# Side-chain edits in a minibinder against a cyanobacterial helix-turn-helix protein

The target is a helix-turn-helix domain-containing protein from Cyanobacteriota, and the sequence used may be a single domain of it. Its site spans helices and adjoining loops that present aromatic and aliphatic side chains alongside several charged ones.

Target sequence: MSNIRRITTRERHLILLYSNWDFSMTPTQFYAKWAVSYELIALICSRSDSTVRGWFRNGSNRRYPTHNDLLHLALMDFLLEHFEEIPEQVLHWLHLKHLE

Starting binder, 89 residues: PSTRQRLIELYEVAIAAAEAGDFEAIRESLLDLLEEIMQSSNRLYKGQAALLLEYSKAAAENDDPEEVREGYLALFRTLHRIAEASPPN

The predicted pose of the binder on its target:
């Protein structure tokens, strides 16, 4: 913890790749594919039920998911597609216990 | 070679590194995998990169090297099987 570690040229390149990386899924796409409740979508994104309901409203009361919300939905989509193949140890530390 | 074939080969190297408990080799394999995947538009590969990143974050906070090694081994084996099952490109 005490030493400053300089990032390598490879690690700098990875940061640039990650910063431009487009891996996302909208709440509308996720809901249409998996038909899960807004409560479960809120758990996936670590958001309140009120916030998630706002994503599905029209007009001035509409709220918009952040980039991080879209990433969490995309990752969950991948995990659900490959559910039988994902090791239990991996699922556990991703904090997916709320979906059991 | 295709991206699919390169990933299959990179996962084989990563599995060997995890079996040996060689954390420097595991780190190098992660960098190789992420560099290959993050240049791709393929959604299946993007999911693999996302999972590799999420596990690596949890592993960095785990003080038990044997648990970390076993988790990487299980993850690399799983992603290797997923890559092998995908359509060739």
């Amino acid at each position: 913890m005490s030493n400053i570690r300089r990032i390598t040229t490879r690690e700098r390149h990875l940061i640039l790749l990650y910063s431009n990386w487009d891996f996302s899924m909208t709440p509308t796409q996720f809901y249409a594919k998996w038909a899960v409740s807004y409560e479960l979508i809120a758990l996936i994104c670590s958001r309140s039920d009120s916030t998630v309901r706002g994503w599905f409203r029209n007009g001035s009361n509409r709220r918009y998911p952040t980039h991080n919300d879209l990433l969490h939905l995309a990752l969950m989509d991948f995990l659900l597609e490959h559910f039988e193949e994902i090791p239990e140890q991996v699922l556990h530390w991703l904090h997916l216990k709320h979906l059991e | 070679p295709s991206t699919r074939q390169r990933l299959i080969e990179l996962y084989e190297v990563a599995i060997a590194a995890a079996e040996a408990g060689d954390f420097e080799a595991i780190r190098e394999s992660l960098l190789d995998l992420l560099e290959e995947i993050m240049q791709s538009s393929n959604r299946l590969y993007k999911g693999q990169a996302a999972l590799l990143l999420e596990y690596s974050k949890a592993a960095a906070e785990n003080d038990d090297p044997e648990e970390v090694r076993e988790g990487y081994l299980a993850l690399f084996r799983t992603l290797h099987r997923i890559a092998e099952a995908s359509p060739p490109n």

Binder helix 2 lies along the target from R10 to W21. Helix 3 meets target W21, F23, F78 and W93, and helix 4 runs past the target loop at I86 and P87. All structures and binding effects described here are computed; none are measured. Each variant is made from the current lead, the best design so far, and compared with it.

## Helix 3 and the target's aromatic residues

The first variant combines K46Q and Y55F in helix 3, and the modelled interaction gets stronger. Q46 keeps the contact with target F23 but gives up the lysine's contacts with target W21 and D22, including a backbone hydrogen bond. F55 rests on target W93 as the tyrosine does, while binder L51 gains target L94 and binder L53 gains target W21. Shedding a charge and a hydroxyl may suit this nonpolar surface, though neither edit can be credited alone. Both are carried forward.

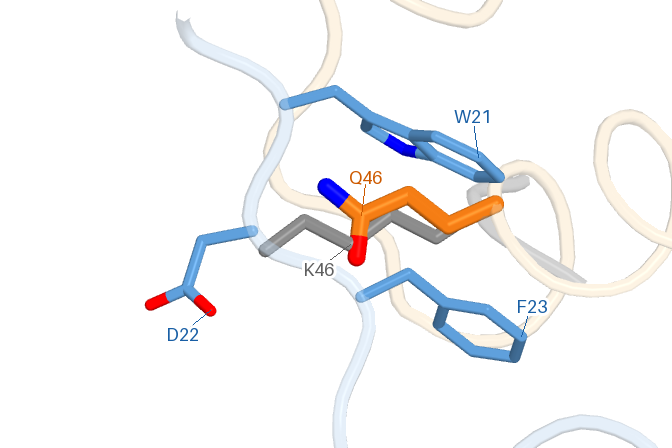
K46Q beside target W21, D22 and F23, with the old side chain in gray, the new one in orange and target residues in blue. Each close-up shows one of several predicted models, with close polar atoms joined by dashes; the discussion ignores those that don't recur across predictions.

A50I, also in helix 3, is strongly disfavored by the calculation. The alanine sits against target W21 and F23, and with isoleucine the binder can no longer be placed reliably. The space between helix and rings probably fits a methyl group but not a bulky, branched side chain.

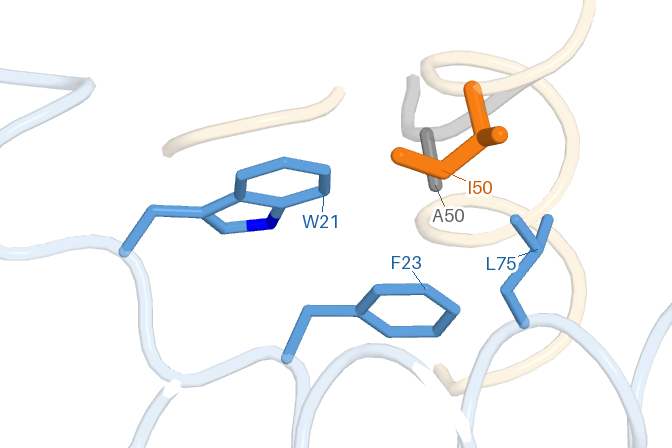
A50I with target W21, F23 and L75.

E67D in helix 4 is predicted to be neutral and is not kept. Either acid only grazes target W93, so shortening the side chain changes little at the interface.

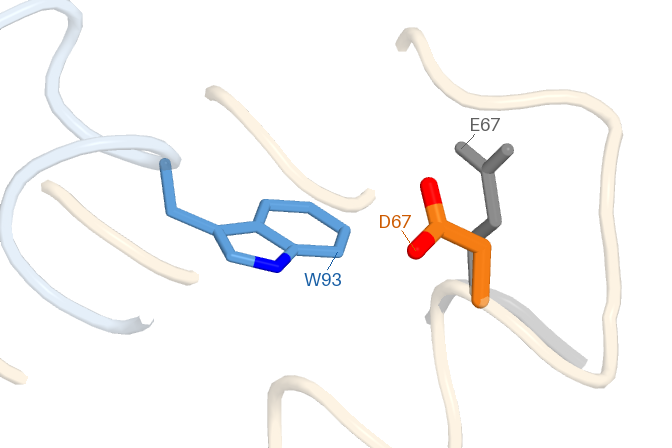
E67D with target W93.

With L53D and A59L in helix 3, the modelled interaction gets weaker. L53 lies against target Y18 and W21, whereas aspartate contacts only Y18, adding a hydrogen bond to it. Position 59 still meets target W93, but neighboring binder A58 loses that contact. A charge among aromatic rings or crowding by the new leucine could be responsible, and neither edit is retained.

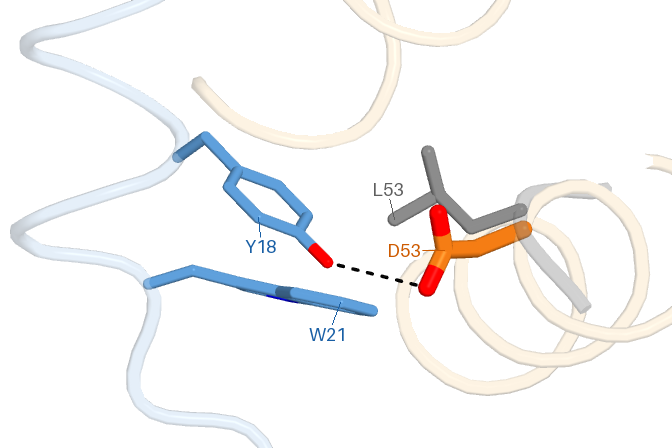
L53D with target Y18 and W21.

Pairing Q46L with R81V is computed to be highly unfavorable. In the current lead, Q46 touches target F23, and R81 in helix 4 just brushes target E85 and P87. The variant yields no dependable model of the complex, so contacts cannot show which edit is responsible. The current lead stands.

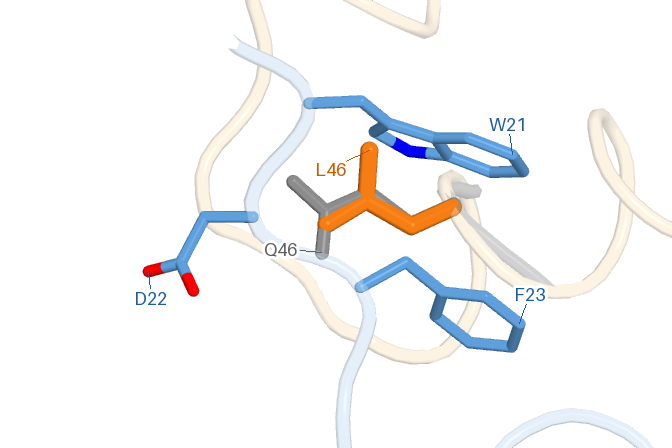
Q46L with target W21, D22 and F23.

## Helices 2 and 4 on the flanks of the site

M38W in helix 2 leaves the modelled interaction about the same and is set aside. Tryptophan keeps the methionine's contacts with target L17, Y18 and W21 and also reaches L14. Meanwhile, binder L34 loses target L14, and binder R27 loses both a salt bridge to target E11 and a close approach to the like-charged target R5. The gains and losses may cancel.

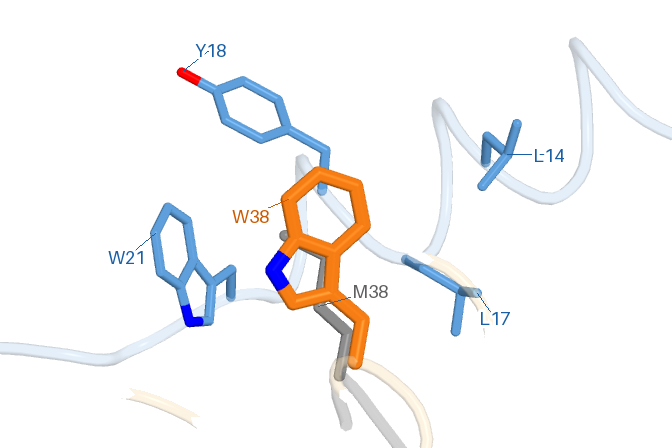
M38W with target L14, L17, Y18 and W21.

Q46T with T78Y is predicted to be deleterious. T46 adds target W21 to its contact with F23. In helix 4, Y78 keeps the threonine's contacts with target I86 and P87, adds target E85 and hydrogen-bonds to the backbone of target H82. Binder R43, however, loses target F23, and binder I82 trades target E85 for F78. Fitting the large ring may disturb its neighbors, although its effect is not isolated. Both edits are dropped.

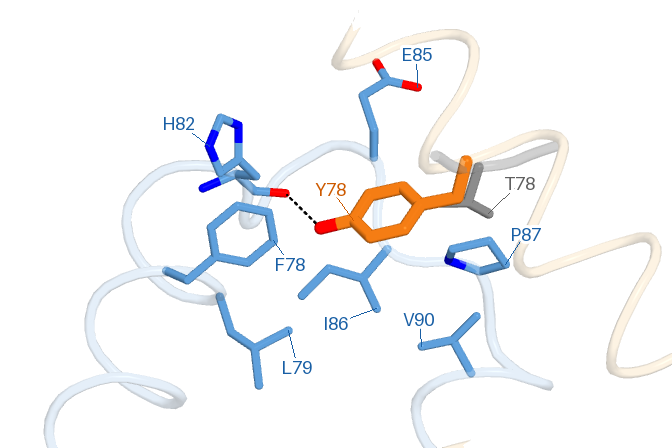
T78Y with target residues including H82, E85, I86 and P87.

L7I with T78A is favored by the calculation. Position 7, in helix 1, has no lasting target contact in either form. A78 keeps target P87 and releases I86, while binder F55 and L75 both gain target V90. On helix 2, the contact with target L14 passes from binder L34 to E35, and the salt bridge to target E11 is lost. A smaller residue at 78 may let helix 4 settle closer, though L7I could contribute through the binder's fold. This variant becomes the current lead.

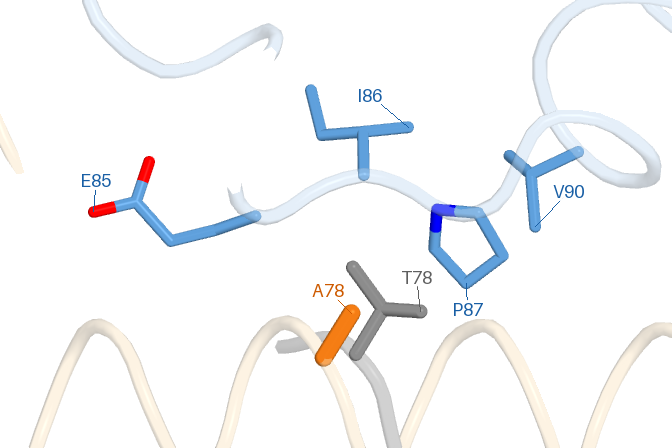
T78A with target E85, I86, P87 and V90.

The calculation is essentially indifferent to V68M in helix 4, which is not adopted. Both side chains lie against target W93, suggesting that the extra length is tolerated but adds little.

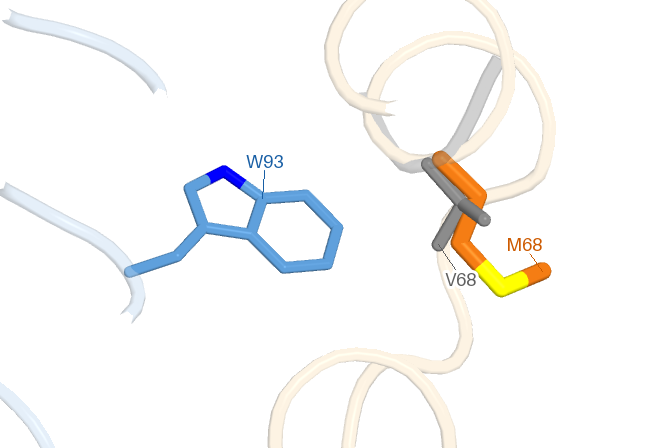
V68M with target W93.

## The target surface from F78 to L94

L44E, early in helix 3, is predicted to be beneficial. Leucine simply rests against target H82, whereas glutamate forms a hydrogen bond with it, and a polar partner plausibly suits the histidine better. Binder E54 also gains a salt bridge to target K97, and binder L79 reaches target F78. The edit joins the current lead.

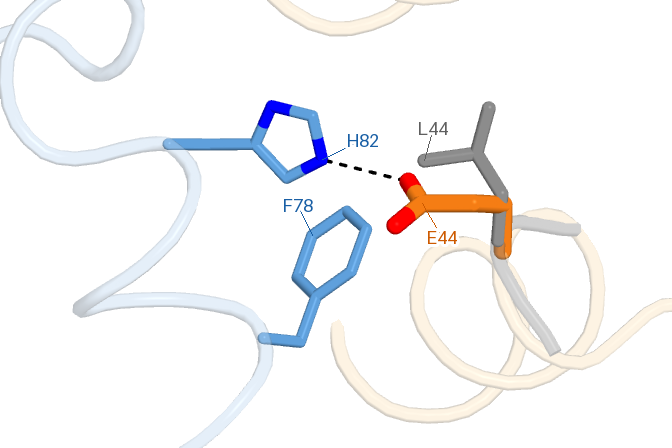
L44E with target F78 and H82.

P1M and E67K together are computed to be neutral, and neither is kept. The binder's first residue makes no stable target contact either way, and K67 skims target W93 just as glutamate does. Taken with E67D, this suggests that charge at position 67 matters little.

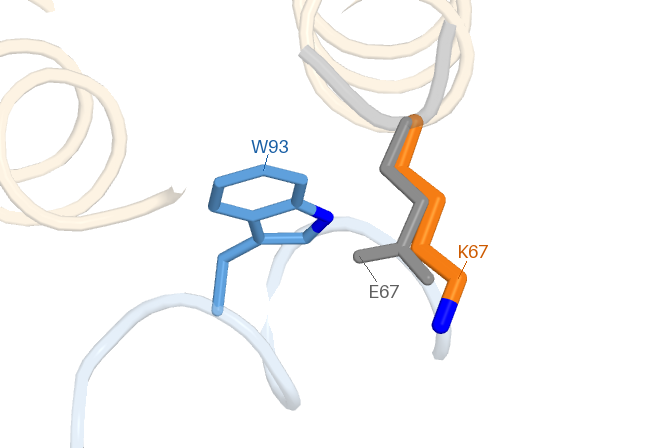
E67K with target W93.

L51R with E70D is predicted to be severely deleterious and is discarded. L51 in helix 3 nestles among target F78, L79 and L94, while E70 in helix 4 hardly reaches target Q89. After the edits, no trustworthy bound arrangement emerges. The likelier cause is the arginine, whose charge would be costly to bury in a hydrophobic patch.

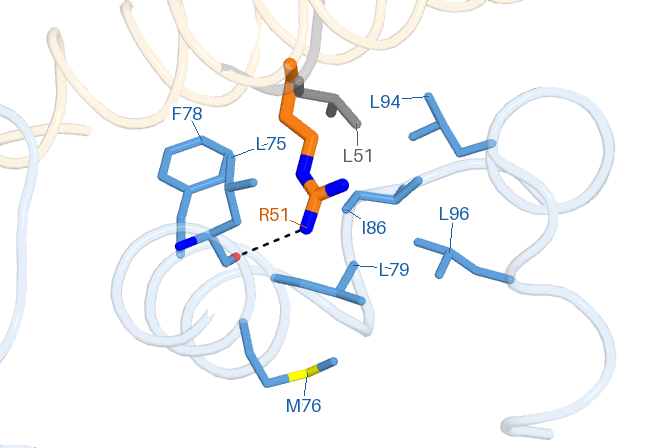
L51R with target residues including F78, L79 and L94.

When L51M is combined with I82S, the modelled interaction gets much weaker. Methionine keeps target F78 and L79 but misses L94. In helix 4, serine loses the isoleucine's contacts with target H82 and E85, and binder Q48 and L79 both come away from target F78. Packing appears to loosen across the patch, but either edit could drive that. The current lead is unchanged.

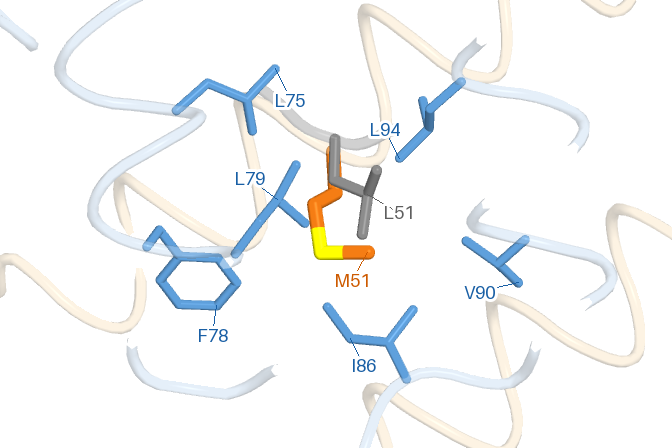
L51M with target residues including F78, L79 and L94.

The calculation also strongly disfavors L51W with L53Y, so neither is retained. W51 contacts target F78 and L79 and exchanges L94 for I86, while Y53 keeps target Y18 but loses W21. The salt bridge to target K97 disappears, and binder E44 comes near the like-charged target E81. Two larger rings may push helix 3 out of position.

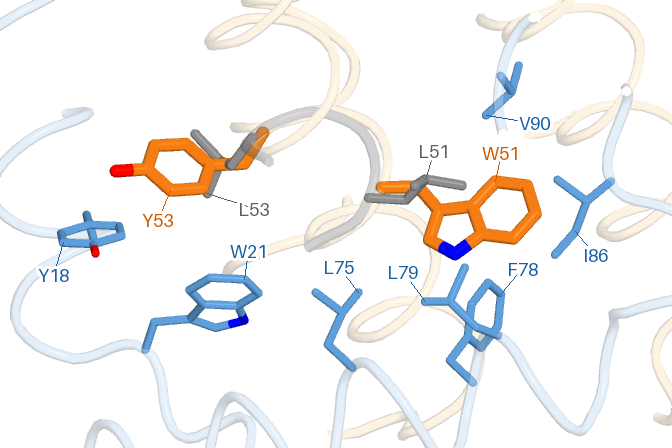
L51W and L53Y with target residues including Y18, W21, F78, L79 and I86.

## Helix 2 and the target's N-terminal region

I37G in helix 2 is computed to be favorable and is carried forward. Isoleucine has no persistent target contact, and glycine only brushes target W21. Binder M38 gains target L14, while binder L53 loses target W21 and binder E54 loses its salt bridge to target K97. These contacts do not clearly explain the result. Glycine usually destabilizes a helix, but removing the side chain here may allow a small, useful shift.

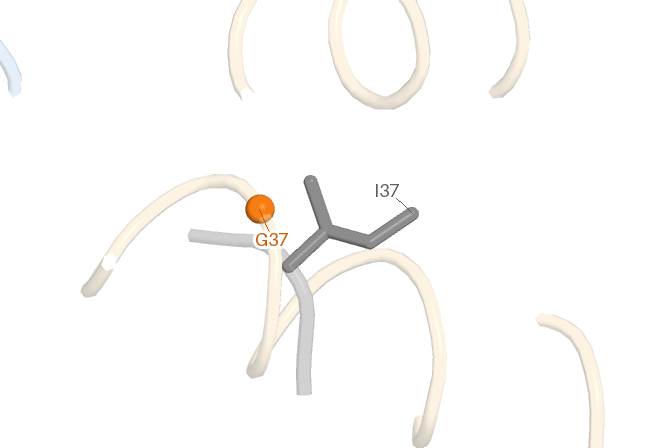
I37G, with no target residue near enough to be drawn.

R27T with V68T makes no appreciable difference to the modelled interaction, and the current lead stays. T27 lacks the arginine's salt bridge to target E11, and T68 retains only a glancing contact with target W93. Binder L31 and L34 also lose target R10 and L14, respectively. These contacts therefore seem to contribute little.

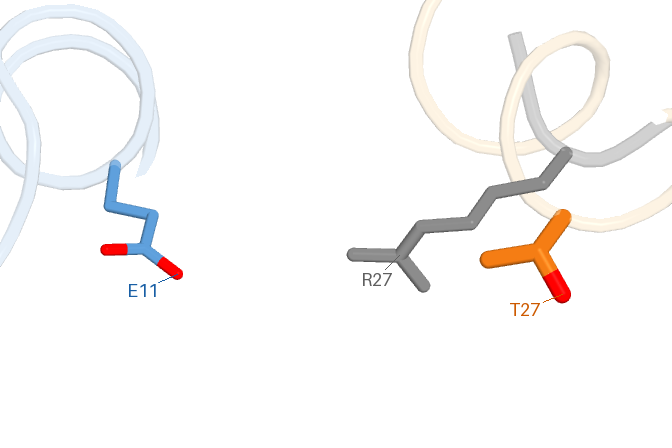
R27T with target E11.

## What the target asks of a binder

The best design overall is the I37G variant, which also carries L7I, L44E, K46Q, Y55F and T78A. Its modelled interaction is much stronger than that of the start, and its interface is predicted with confidence.

Final sequence: PSTRQRIIELYEVAIAAAEAGDFEAIRESLLDLLEEGMQSSNREYQGQAALLLEFSKAAAENDDPEEVREGYLALFRALHRIAEASPPN

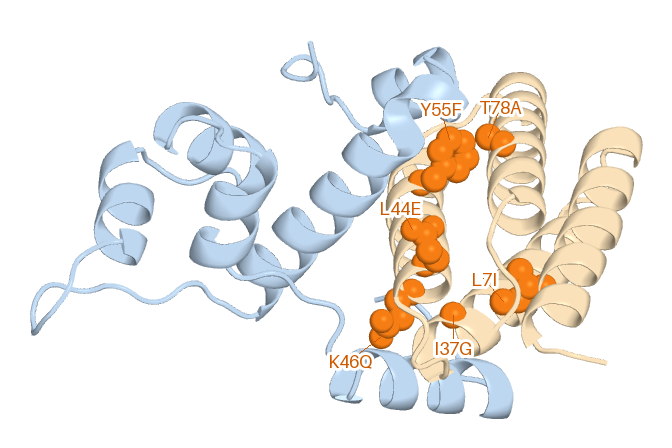
The whole final complex, with the target in pale blue, the binder in pale orange and side chains that differ from the start as orange spheres.

The predictions favor a closely fitted, largely nonpolar face on helix 3. It places a small alanine at 50 against target F23 and L75, leucine at 51 against target F78 and L79, leucine at 53 against target Y18, and phenylalanine at 55 against target V90 and W93. Polar residues suit the start of this helix, with glutamate at 44 for target H82 and glutamine at 46 beside target F23.

On the flanks, the calculation favors alanine at 78 beside target P87, isoleucine at 82 against target H82 and E85, and glycine at 37. Binder position 38 accepts either methionine or tryptophan, and positions 27, 67 and 68 tolerate the changes tried. Binder E28, D32 and E35 form salt bridges with target R10, but no variant tests their importance.

The predictions argue against bulk at binder position 50. Less certainly, because those edits come in pairs, they also argue against replacing binder Q46, L51 or L53, placing a large ring at 78, or shrinking I82. Additional contacts alone do not ensure stronger predicted binding: side chains that fit the available space appear to matter more.